# Reading an Antibody Interface Through Paired Substitutions

Target, a C_GCAxxG_C_C family protein from Planctomycetota (possibly one domain of it): MKSKEAVSYYRGKENFNCAQAILKAYQEDFNITDQQILEYKKFGGGKAEGGVCGALFAAKKLIHNEDISNHVEQHFSKAAGAITCREVLSLKQLSCHKCVENIAESLDEYLKGKK
Starting binder, an antibody Fv with a heavy and a light variable domain: VH: QVQLQQSGADLVRPGASVKLSCTASGFTVTSALIHWVKQRPEQGLEWIGRIHKSLGILKYAPKFQDKATLTADTSSNTAYLQLSSLTSEDTAVYYCGRRGDYESWGQGTTLTVSS VL: DIVMTQSQKLMSTSVGDRVSITCKASQIVENLLAWYQQKPGQSPKPLIYLADHRETGVPDRFTGSGSGTDFTLTINNVQSDDLADYFCLQGYDEVDTFGAGTKLELK

Backbone model:
Amino acid sequence: MKSKEAVSYYRGKENFNCAQAILKAYQEDFNITDQQILEYKKFGGGKAEGGVCGALFAAKKLIHNEDISNHVEQHFSKAAGAITCREVLSLKQLSCHKCVENIAESLDEYLKGKK
Amino acid sequence: QVQLQQSGADLVRPGASVKLSCTASGFTVTSALIHWVKQRPEQGLEWIGRIHKSLGILKYAPKFQDKATLTADTSSNTAYLQLSSLTSEDTAVYYCGRRGDYESWGQGTTLTVSS
Amino acid sequence: DIVMTQSQKLMSTSVGDRVSITCKASQIVENLLAWYQQKPGQSPKPLIYLADHRETGVPDRFTGSGSGTDFTLTINNVQSDDLADYFCLQGYDEVDTFGAGTKLELK
């Protein structure tokens, strides 16, 4: 359910990038402020550290368990073929919307495991 | 360090086929996304297609679907562009390029199709 | 196929000037737009990827901007070494397409 919500925020009414879409969809779950969502505008379009996909970057910032964070990255990399925006978009294995969906599904599983 | 070395100039007759080579050093060619580009004399650039052998990616521009065949060979670390049923329209410089986390181009191969 | 239009085929400039080269896509390509420089007898040299990311080793006087359909390559403080052909490329759909190019020359 939240994965479809996250996808709807990507380039929706507020014109959110991949990172902002993830933060918005999980805002209540991680106590994310509107200011933090605004600040993540700068991480879209391959501008996150190391050029990492914005959705993946956001998820790794929200997940504080290193083993789980690495699993999310590996799961994303298997589907997308890489982890940077430049590579992912060149390979065309996943669209931007599908990248957001993939990451959101991993966050849903993470949140279920915390219970 | 990272280089793409293309085969030398070639002169062929109409109706023949030719196989142009693009040898990589500093990376494994079958684990990279390789693009091919055509440039006719005093004209612009035309994208031919792309190959990523390990991921099973192979795509051609419609204009080249029945003209070009892209392959790559791990043992020689070489990507190939084969052109069939050559005509004077195939006289051009052909470039290979690596795309991914960085971009590198070969020096080009001049193909002349003449009787 | 997505058509990339570089409306200015030839631009005349002087050393030290600021030049803007435009590229327009026939449909939205988001930020999947690259710029290349090509000098006579040479292969294309990558300048900009993802619309506004400078390739390693490209001087900061080269700036890419735009998203969606309208894109610009700006060259500040033009040097004689910048005189070349400039091509945009979209990588948004399954078939990549180049613009026809813009030649930059001295007045």
């Amino acid at each position: 359910m939240k994965s479809k919500e996250a996808v709807s925020y990507y380039r929706g009414k507020e014109n959110f990038n991949c990172a902002q879409a993830i933060l918005k969809a999980y805002q209540e779950d991680f106590n994310i402020t509107d200011q933090q969502i605004l600040e993540y505008k700068k991480f879209g379009g391959g501008k996150a550290e190391g050029g990492v996909c914005g959705a993946l970057f956001a998820a790794k910032k929200l997940i504080h368990n290193e083993d789980i964070s690495n699993h999310v990255e590996q799961h994303f990399s298997k589907a997308a073929g890489a982890i940077t925006c430049r590579e992912v978009l060149s390979l065309k294995q996943l669209s931007c919307h599908k990248c957001v969906e993939n990451i959101a599904e991993s966050l849903d599983e993470y949140l279920k495991g915390k219970k | 360090q990272v280089q793409l070395q293309q085969s030398g100039a070639d002169l062929v007759r109409p109706g023949a086929s030719v196989k142009l080579s693009c040898t990589a050093s500093g990376f494994t060619v079958t684990s990279a996304l390789i693009h091919w580009v055509k440039q006719r004399p005093e004209q612009g650039l035309e994208w031919i297609g792309r190959i990523h052998k390990s991921l099973g990616i192979l795509k051609y521009a419609p204009k080249f679907q029945d003209k070009a065949t892209l392959t790559a060979d791990t043992s020689s670390n070489t990507a190939y562009l084969q052109l069939s049923s050559l005509t004077s329209e195939d006289t051009a410089v052909y470039y290979c390029g690596r795309r991914g986390d960085y971009e590198s181009w070969g020096q080009g191969t001049t193909l002349t199709v003449s009787s | 196929d997505i058509v990339m239009t570089q409306s200015q085929k030839l631009m005349s400039t002087s050393v030290g000037d600021r030049v803007s080269i435009t590229c327009k896509a026939s449909q939205i390509v988001e930020n999947l737009l690259a710029w290349y420089q090509q000098k006579p007898g040479q292969s294309p040299k990558p300048l900009i990827y993802l619309a506004d990311h400078r390739e390693t080793g490209v001087p900061d006087r080269f700036t890419g901007s735009g998203s969606g359909t309208d894109f610009t390559l700006t060259i500040n403080n033009v040097q004689s070494d910048d005189l070349a052909d400039y091509f945009c490329l979209q990588g948004y759909d399954e078939v990549d397409t180049f613009g026809a190019g813009t030649k930059l020359e001295l007045k």

Residues are numbered sequentially along each chain shown. No molecule here was made or assayed: structures and binding effects alike are computed.

The target site combines helix residues (Cys85, Arg86, Glu87, Leu89, Ser90, Leu91, Cys96) with loop residues (Tyr10, Arg11, Gly45, Gly46, Lys47, Gly81, Lys92, Gln93). It is rich in positive charge, with a greasy patch at Leu89 and Leu91. In the starting model, heavy CDR-H2 covered Leu91, while light CDR-L2 lay over Arg86 and Lys47. Each trial below changed two binder residues in the best design so far.

## Trial 1: heavy p.Leu33Tyr with heavy p.Arg50Gln

Heavy Leu33, in CDR-H1, packed against target Ser90 and Leu91. Heavy Arg50, in CDR-H2, lay against target Lys92, placing two positive charges close together. Which matters more here, the greasy contact or the charge clash?

The double variant was a much poorer predicted binder, and the starting design was kept. Neither new side chain could be placed with confidence. Tyrosine is bulkier and more polar than leucine, which may suit the Leu91 patch less well, but the pair cannot be separated here.

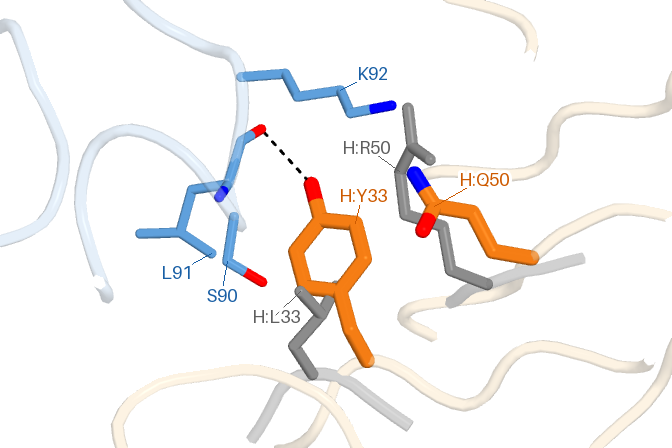
Close-up of heavy p.Leu33Tyr and p.Arg50Gln near target Ser90, Leu91 and Lys92, with the old side chains gray, the new ones orange and the target's residues blue. In every panel, a dashed line is a polar contact in that particular model; the discussion ignores those that don't recur across predictions.

## Trial 2: light p.Leu50Ala with light p.Asp93Pro

Light Leu50, in CDR-L2, rested on target Arg86. Light Asp93, in CDR-L3, made a hydrogen bond to target Lys92 through its backbone.

The predicted effect was strongly negative, so neither substitution was kept. The new contacts could not be modelled reliably. Alanine has much less surface than leucine to lay against Arg86, a possible part of the loss; proline's share is unknown.

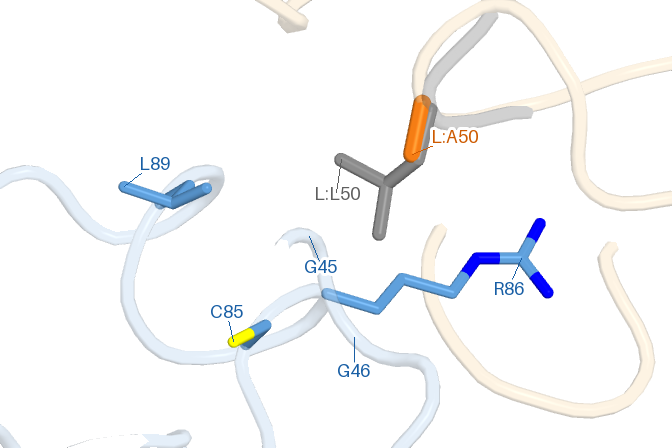
Close-up of light p.Leu50Ala, laid onto the earlier design's pose, near target Gly45, Gly46, Cys85, Arg86 and Leu89.

## Trial 3: heavy p.Arg50Tyr with light p.Glu55Ile

Heavy Arg50 still faced the like charge of target Lys92. Light Glu55, in CDR-L2, formed a salt bridge with target Arg86.

This variant ranked far lower than the best design so far, which was retained. Its interface was too uncertain to read. Isoleucine carries no charge and cannot replace the salt bridge to Arg86, a loss that may have outweighed any relief at position 50.

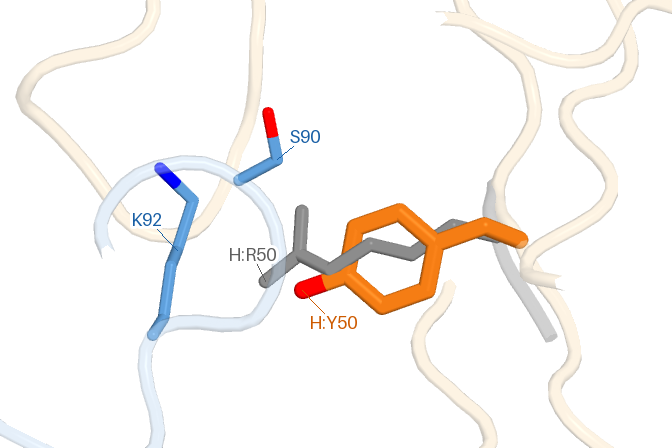
Close-up of heavy p.Arg50Tyr, laid onto the earlier design's pose, near target Ser90 and Lys92.

## Trial 4: heavy p.Glu103Tyr with light p.Asp93Tyr

Heavy Glu103, in CDR-H3, made a salt bridge with target Arg86. Light Asp93 contributed its backbone hydrogen bond to target Lys92.

Together the substitutions were predicted to diminish binding greatly, and they were dropped. No trustworthy contacts emerged for either tyrosine. Losing the negative charge opposite Arg86 is a plausible contributor, though the tyrosine at light position 93 could also have done harm.

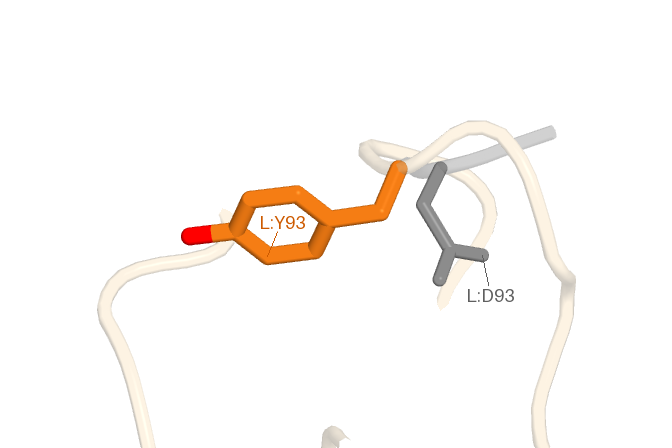
Close-up of light p.Asp93Tyr, with no target residue near enough to be drawn.

## Trial 5: heavy p.Ile57Tyr with heavy p.Glu103Met

Heavy Ile57, in CDR-H2, packed on target Leu91 and Gln93. Heavy Glu103 supplied the salt bridge to target Arg86.

Again the result was a much poorer predicted binder, and the starting design stood. The model did not settle on a dependable arrangement. Methionine, like tyrosine before it, lacks the charge to pair with Arg86, but the larger ring at position 57 is equally open to suspicion.

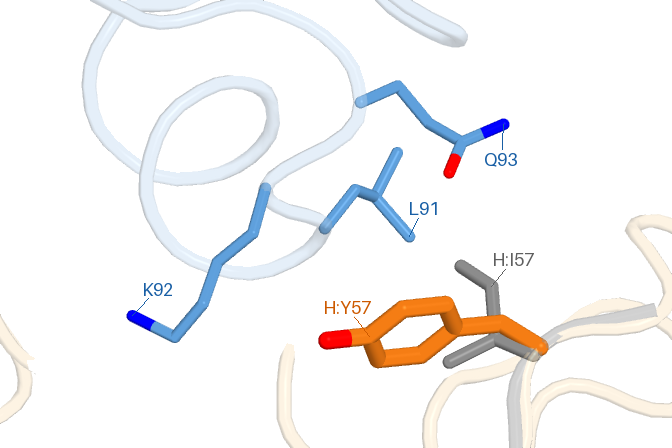
Close-up of heavy p.Ile57Tyr, laid onto the earlier design's pose, near target Leu91, Lys92 and Gln93.

## Trial 6: heavy p.Ser54Asp with light p.Leu32Ala

Heavy Ser54, in CDR-H2, had no lasting contact with the target. Light Leu32, in CDR-L1, packed on target Leu89.

This pair ranked higher, by a clear margin, and both substitutions were carried forward. Neither new residue held a steady target contact of its own. Instead, light Asp96, which was not changed, now formed a salt bridge with target Lys92. That pairing of opposite charges may have helped, but the separate effects of Asp54 and Ala32 remain unknown.

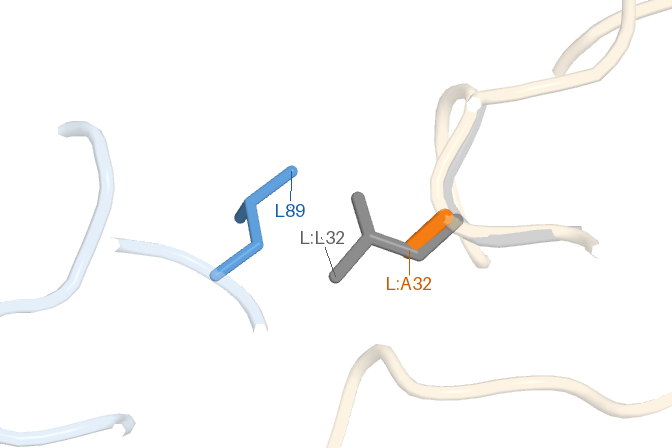
Close-up of light p.Leu32Ala near target Leu89.

## Trial 7: heavy p.His52Leu with heavy p.Ile57Ser

Both residues sit in CDR-H2. Heavy His52 packed on target Leu91, and heavy Ile57 covered target Leu91 and Gln93.

The predicted effect was negative and large, so the best design so far did not change. Leu52 made only marginal contact with Leu91, and Ser57 made none that lasted. Heavy Leu33 and Leu55 also lost their packing on Leu91. Serine is small and polar, probably a poor cover for that greasy side chain.

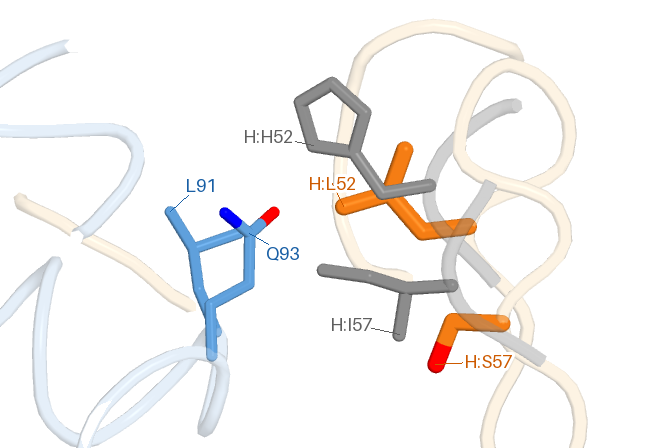
Close-up of heavy p.Ile57Ser and p.His52Leu near target Leu91 and Gln93.

## Trial 8: light p.Leu50Ser with light p.Gly91Thr

Light Leu50 packed on target Arg86, while light Gly91, in CDR-L3, made a backbone hydrogen bond to target Lys92.

The variant was predicted to bind far more weakly and was set aside. Thr91 kept the backbone bond, but Ser50 had no stable contact. Elsewhere, heavy Arg98 gained a salt bridge with target Glu87. Against that, light Glu30 lost its hydrogen bond to Tyr10, Asp52 its salt bridge with Lys47, and His53 its hydrogen bond to the backbone of Gly46. Serine is probably too short to replace leucine's cover over Arg86.

## Trial 9: light p.His53Lys with light p.Glu55Gln

These neighbors lie in CDR-L2. The side chain of light His53 hydrogen-bonded to the backbone of target Gly46 and packed on target Lys47. Light Glu55 held its salt bridge to target Arg86.

The pair ranked much lower, and neither substitution was adopted. The replacement contacts could not be resolved. Charge offers a likely reason: lysine adds a positive charge near Lys47, and glutamine removes a negative one facing Arg86.

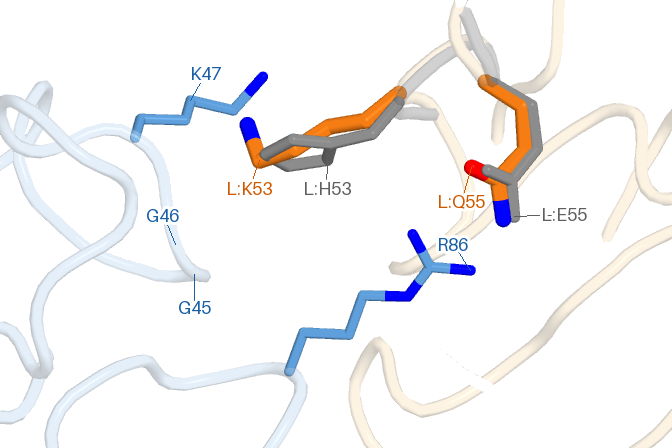
Close-up of light p.His53Lys and p.Glu55Gln, laid onto the earlier design's pose, near target Gly45, Gly46, Lys47 and Arg86.

## Trial 10: heavy p.Arg99Ser with heavy p.Asp101Tyr

Both positions are in CDR-H3. Heavy Arg99 only grazed target Ser90. Heavy Asp101 did more: its side chain hydrogen-bonded to target Thr84, its backbone bonded to Arg86 and Glu87, and it packed on Thr84 and Glu87 despite sharing Glu87's negative charge.

Predicted binding was essentially unchanged, and the substitutions were not carried forward. Ser99 made slight contact with Glu87 and Ser90, while Tyr101 packed on Arg86. Heavy Glu103 also packed on Arg86, close to the like charge of Glu87. The light chain lost the Glu30 bond to Tyr10 and the Asp96 salt bridge to Lys92. Tyrosine's broad ring on Arg86 may have offset these losses.

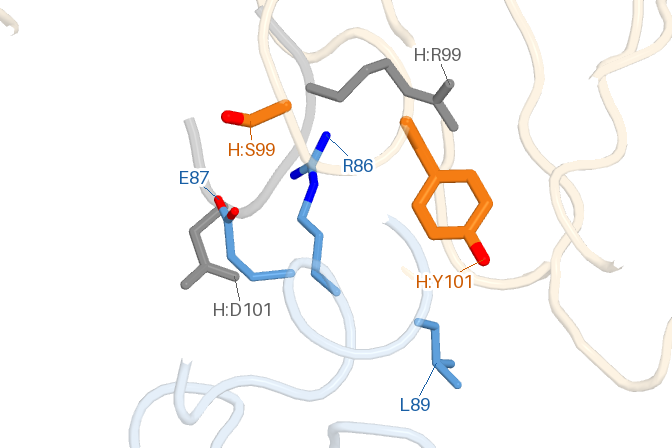
Close-up of heavy p.Asp101Tyr and p.Arg99Ser, with the old binder laid onto the new pose, near target Arg86, Glu87 and Leu89.

## Trial 11: heavy p.His52Ile with light p.His53Trp

Heavy His52 packed on target Leu91. Light His53 bonded to the backbone of target Gly46 and lay against target Lys47.

This was a much poorer predicted binder, leaving the best design so far in place. No reliable contacts could be assigned to the new side chains. Tryptophan is far larger than histidine and may not fit the same space, though the heavy-chain substitution cannot be cleared.

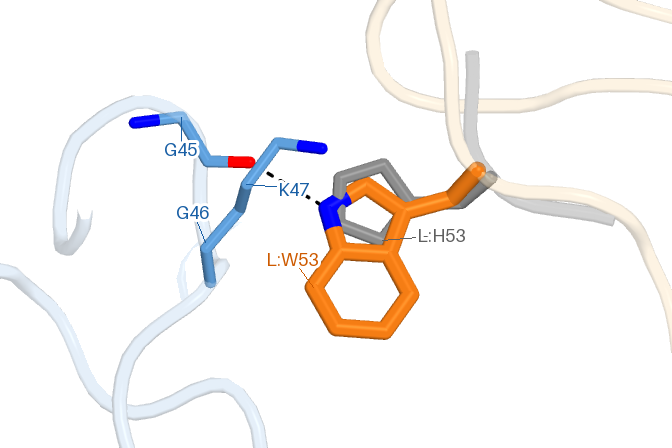
Close-up of light p.His53Trp near target Gly45, Gly46 and Lys47.

## Trial 12: light p.Tyr92Val with light p.Asp93Glu

In CDR-L3, light Tyr92 had only a glancing contact with target Lys92. Light Asp93 used its backbone to hydrogen-bond to the same lysine.

The variant ranked level with the best design so far, which was left unaltered. Val92 still grazed Lys92, and Glu93 kept the backbone bond. With these contacts preserved and the negative charge retained, a neutral result is unsurprising.

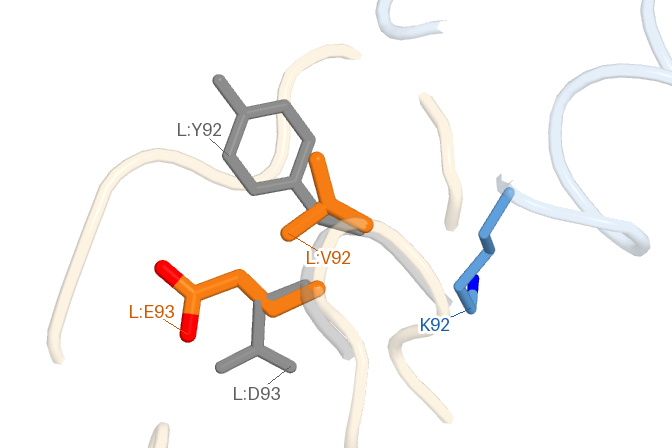
Close-up of light p.Asp93Glu and p.Tyr92Val near target Lys92.

## Trial 13: heavy p.Arg50Gln with light p.Asp93Ser

Heavy Arg50 still crowded target Lys92 with a like charge. Light Asp93 still offered its backbone hydrogen bond to that lysine.

The pair was predicted to boost binding clearly, and both substitutions joined the best design so far. The Gln50 side chain hydrogen-bonded to the backbone of target Ser90 and packed on Lys92; Ser93 preserved the backbone bond. Heavy Trp47 and Lys59 now packed on Lys92, and light Glu30 formed a salt bridge with target Arg11. Removing the repulsion at position 50 probably helped, although the pair does not isolate it.

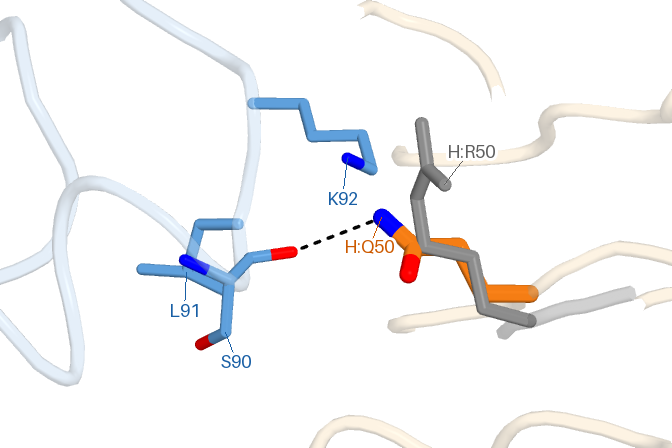
Close-up of heavy p.Arg50Gln near target Ser90, Leu91 and Lys92.

## Trial 14: heavy p.His52Thr with heavy p.Glu103Met

In the updated model, heavy His52 and heavy Glu103 made only light contact with target Leu91 and Arg86, respectively.

Even so, the predicted effect was strongly negative, and both were rejected. Thr52 and Met103 made similarly light contacts, and heavy Lys59 even gained a hydrogen bond to the backbone of Lys92. The contacts do not explain the drop; losing glutamate's charge near Arg86 may be part of it.

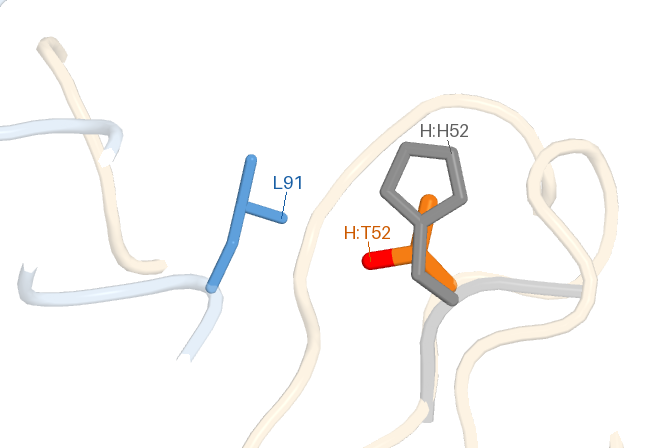
Close-up of heavy p.His52Thr near target Leu91.

## Trial 15: light p.Asn31Gly with light p.Glu94Asp

Light Asn31, in CDR-L1, packed on target Gly45 and hydrogen-bonded to its backbone. Light Glu94, in CDR-L3, lightly touched target Lys92.

There was no meaningful change in predicted binding, and the substitutions were not kept. Gly31 lost its steady contact, while Asp94 behaved like glutamate. Light Ala32 now packed on Leu89 and Tyr92 on Cys96, which may have compensated.

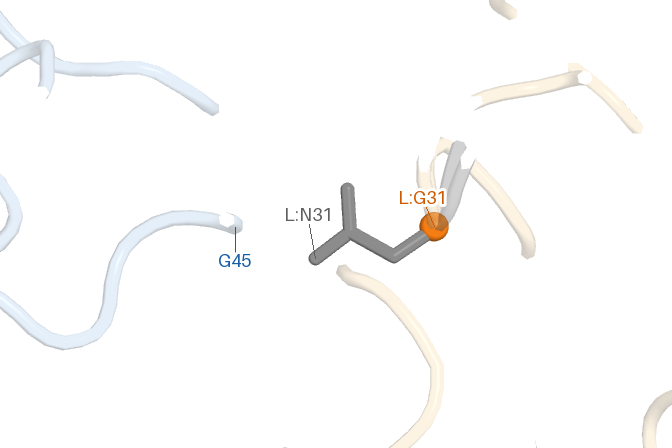
Close-up of light p.Asn31Gly near target Gly45.

## Trial 16: heavy p.Leu33Tyr with light p.Glu30Asp

Heavy Leu33 packed on target Ser90 and Leu91. Light Glu30, in CDR-L1, bonded to target Tyr10 and formed a salt bridge with Arg11.

The double variant ranked far lower and was discarded. Yet Tyr33 and Asp30 kept all those contacts. Heavy Gln50 gained a hydrogen bond to the backbone of Leu91, light Ala32 packed on Leu89, and light Tyr92 packed on Cys96. Nothing in this contact pattern accounts for the fall.

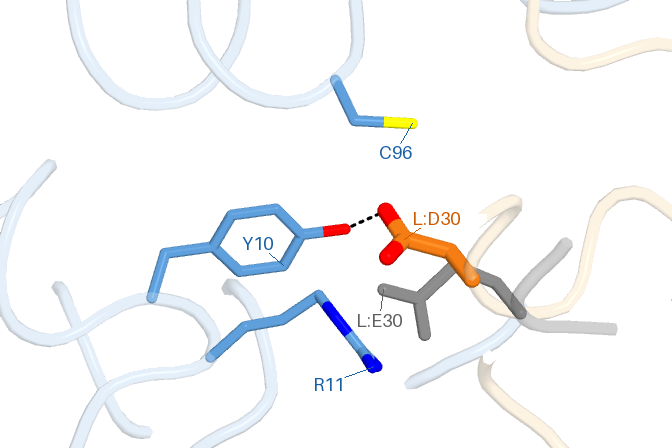
Close-up of light p.Glu30Asp near target Tyr10, Arg11 and Cys96.

## Trial 17: heavy p.Arg99Tyr with light p.Gly91Ser

Heavy Arg99 packed on target Ser90. Light Gly91 only skimmed target Leu89 and Lys92.

This variant was neither a better nor a poorer predicted binder, and the best design so far remained. Tyr99 still packed on Ser90, and Ser91 made a backbone hydrogen bond to Lys92. Heavy Asp101 no longer sat close to the like charge of Glu87. Position 99 may simply tolerate different side chains against small Ser90.

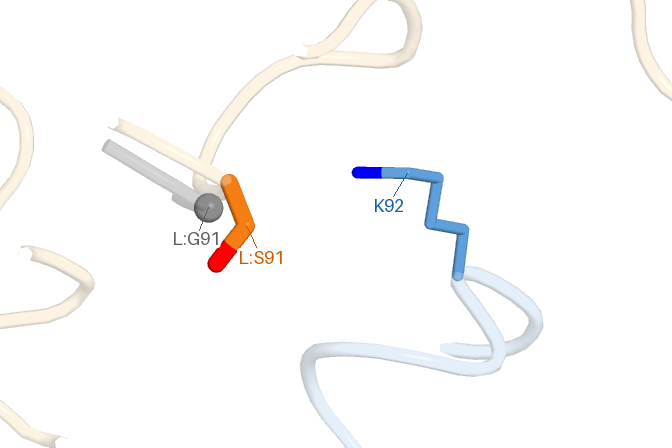
Close-up of light p.Gly91Ser near target Lys92.

## Trial 18: heavy p.Leu33Tyr with light p.Asn31Leu

Heavy Leu33 covered target Ser90 and Leu91. Light Asn31 packed on target Gly45 and bonded to its backbone.

Binding was predicted to be much weaker, so neither substitution was kept. Tyr33 packed only on Leu91, and Leu31 kept packing on Gly45 without the hydrogen bond. Heavy Trp47 and Gln50 lost their packing on Lys92, and heavy Leu55 lost Leu91. The bulkier tyrosine may have disturbed its neighbors, though Leu31 could share the blame.

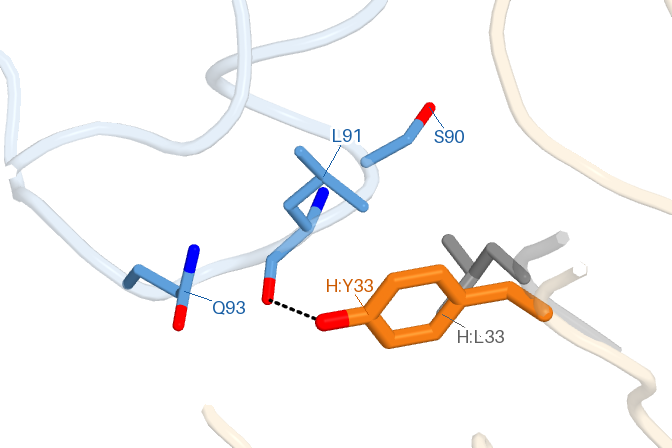
Close-up of heavy p.Leu33Tyr near target Ser90, Leu91 and Gln93.

## The final design

The overall best was the design from Trial 13, carrying heavy p.Arg50Gln and p.Ser54Asp with light p.Leu32Ala and p.Asp93Ser. It was a far better predicted binder than the starting design, with moderate confidence in its modelled interface.

Final binder: VH: QVQLQQSGADLVRPGASVKLSCTASGFTVTSALIHWVKQRPEQGLEWIGQIHKDLGILKYAPKFQDKATLTADTSSNTAYLQLSSLTSEDTAVYYCGRRGDYESWGQGTTLTVSS VL: DIVMTQSQKLMSTSVGDRVSITCKASQIVENALAWYQQKPGQSPKPLIYLADHRETGVPDRFTGSGSGTDFTLTINNVQSDDLADYFCLQGYSEVDTFGAGTKLELK

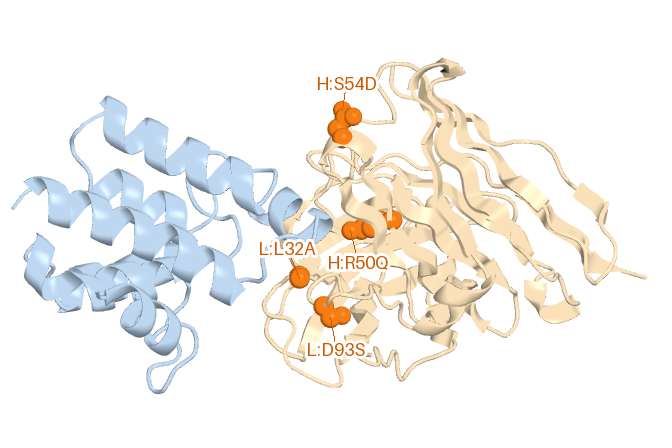
The whole final complex, with the target pale blue, the binder pale orange and the side chains that differ from the start shown as orange spheres.

## What this target wants from a binder

The predictions favor a greasy heavy-chain surface over target Leu91. Leucine at heavy 33 has the most consistent support: tyrosine accompanied a large loss with three different partners. Isoleucine at heavy 57 also looks worth keeping, since tyrosine and serine both appeared in failing pairs. So does histidine at heavy 52, where leucine, isoleucine and threonine fared no better. Leu55 adds packing but was never varied.

Around the target's positive residues, the predictions favor negative or neutral partners. Glutamate at heavy 103 and light 55 seems valuable near Arg86, as every uncharged replacement came with a large loss. Leucine at light 50 appears better than the smaller alanine or serine. Histidine at light 53 outperformed lysine and tryptophan, always in paired tests. Light Asp52 and Asp96 offer salt bridges to Lys47 and Lys92, but neither was tested directly.

At heavy 50, near Lys92, glutamine is favored over arginine, provided Leu33 stays; tyrosine was in a failing pair. Light 93 accepted glutamate and serine, while proline and tyrosine appeared in failing pairs. Heavy 99 and light 92 and 94 look more forgiving.

The main things to avoid are extra positive charge beside Lys47 or Lys92, lost negative charge near Arg86, and altered greasy contacts around Leu91. Because substitutions always came in pairs, these remain working hypotheses, best checked one substitution at a time.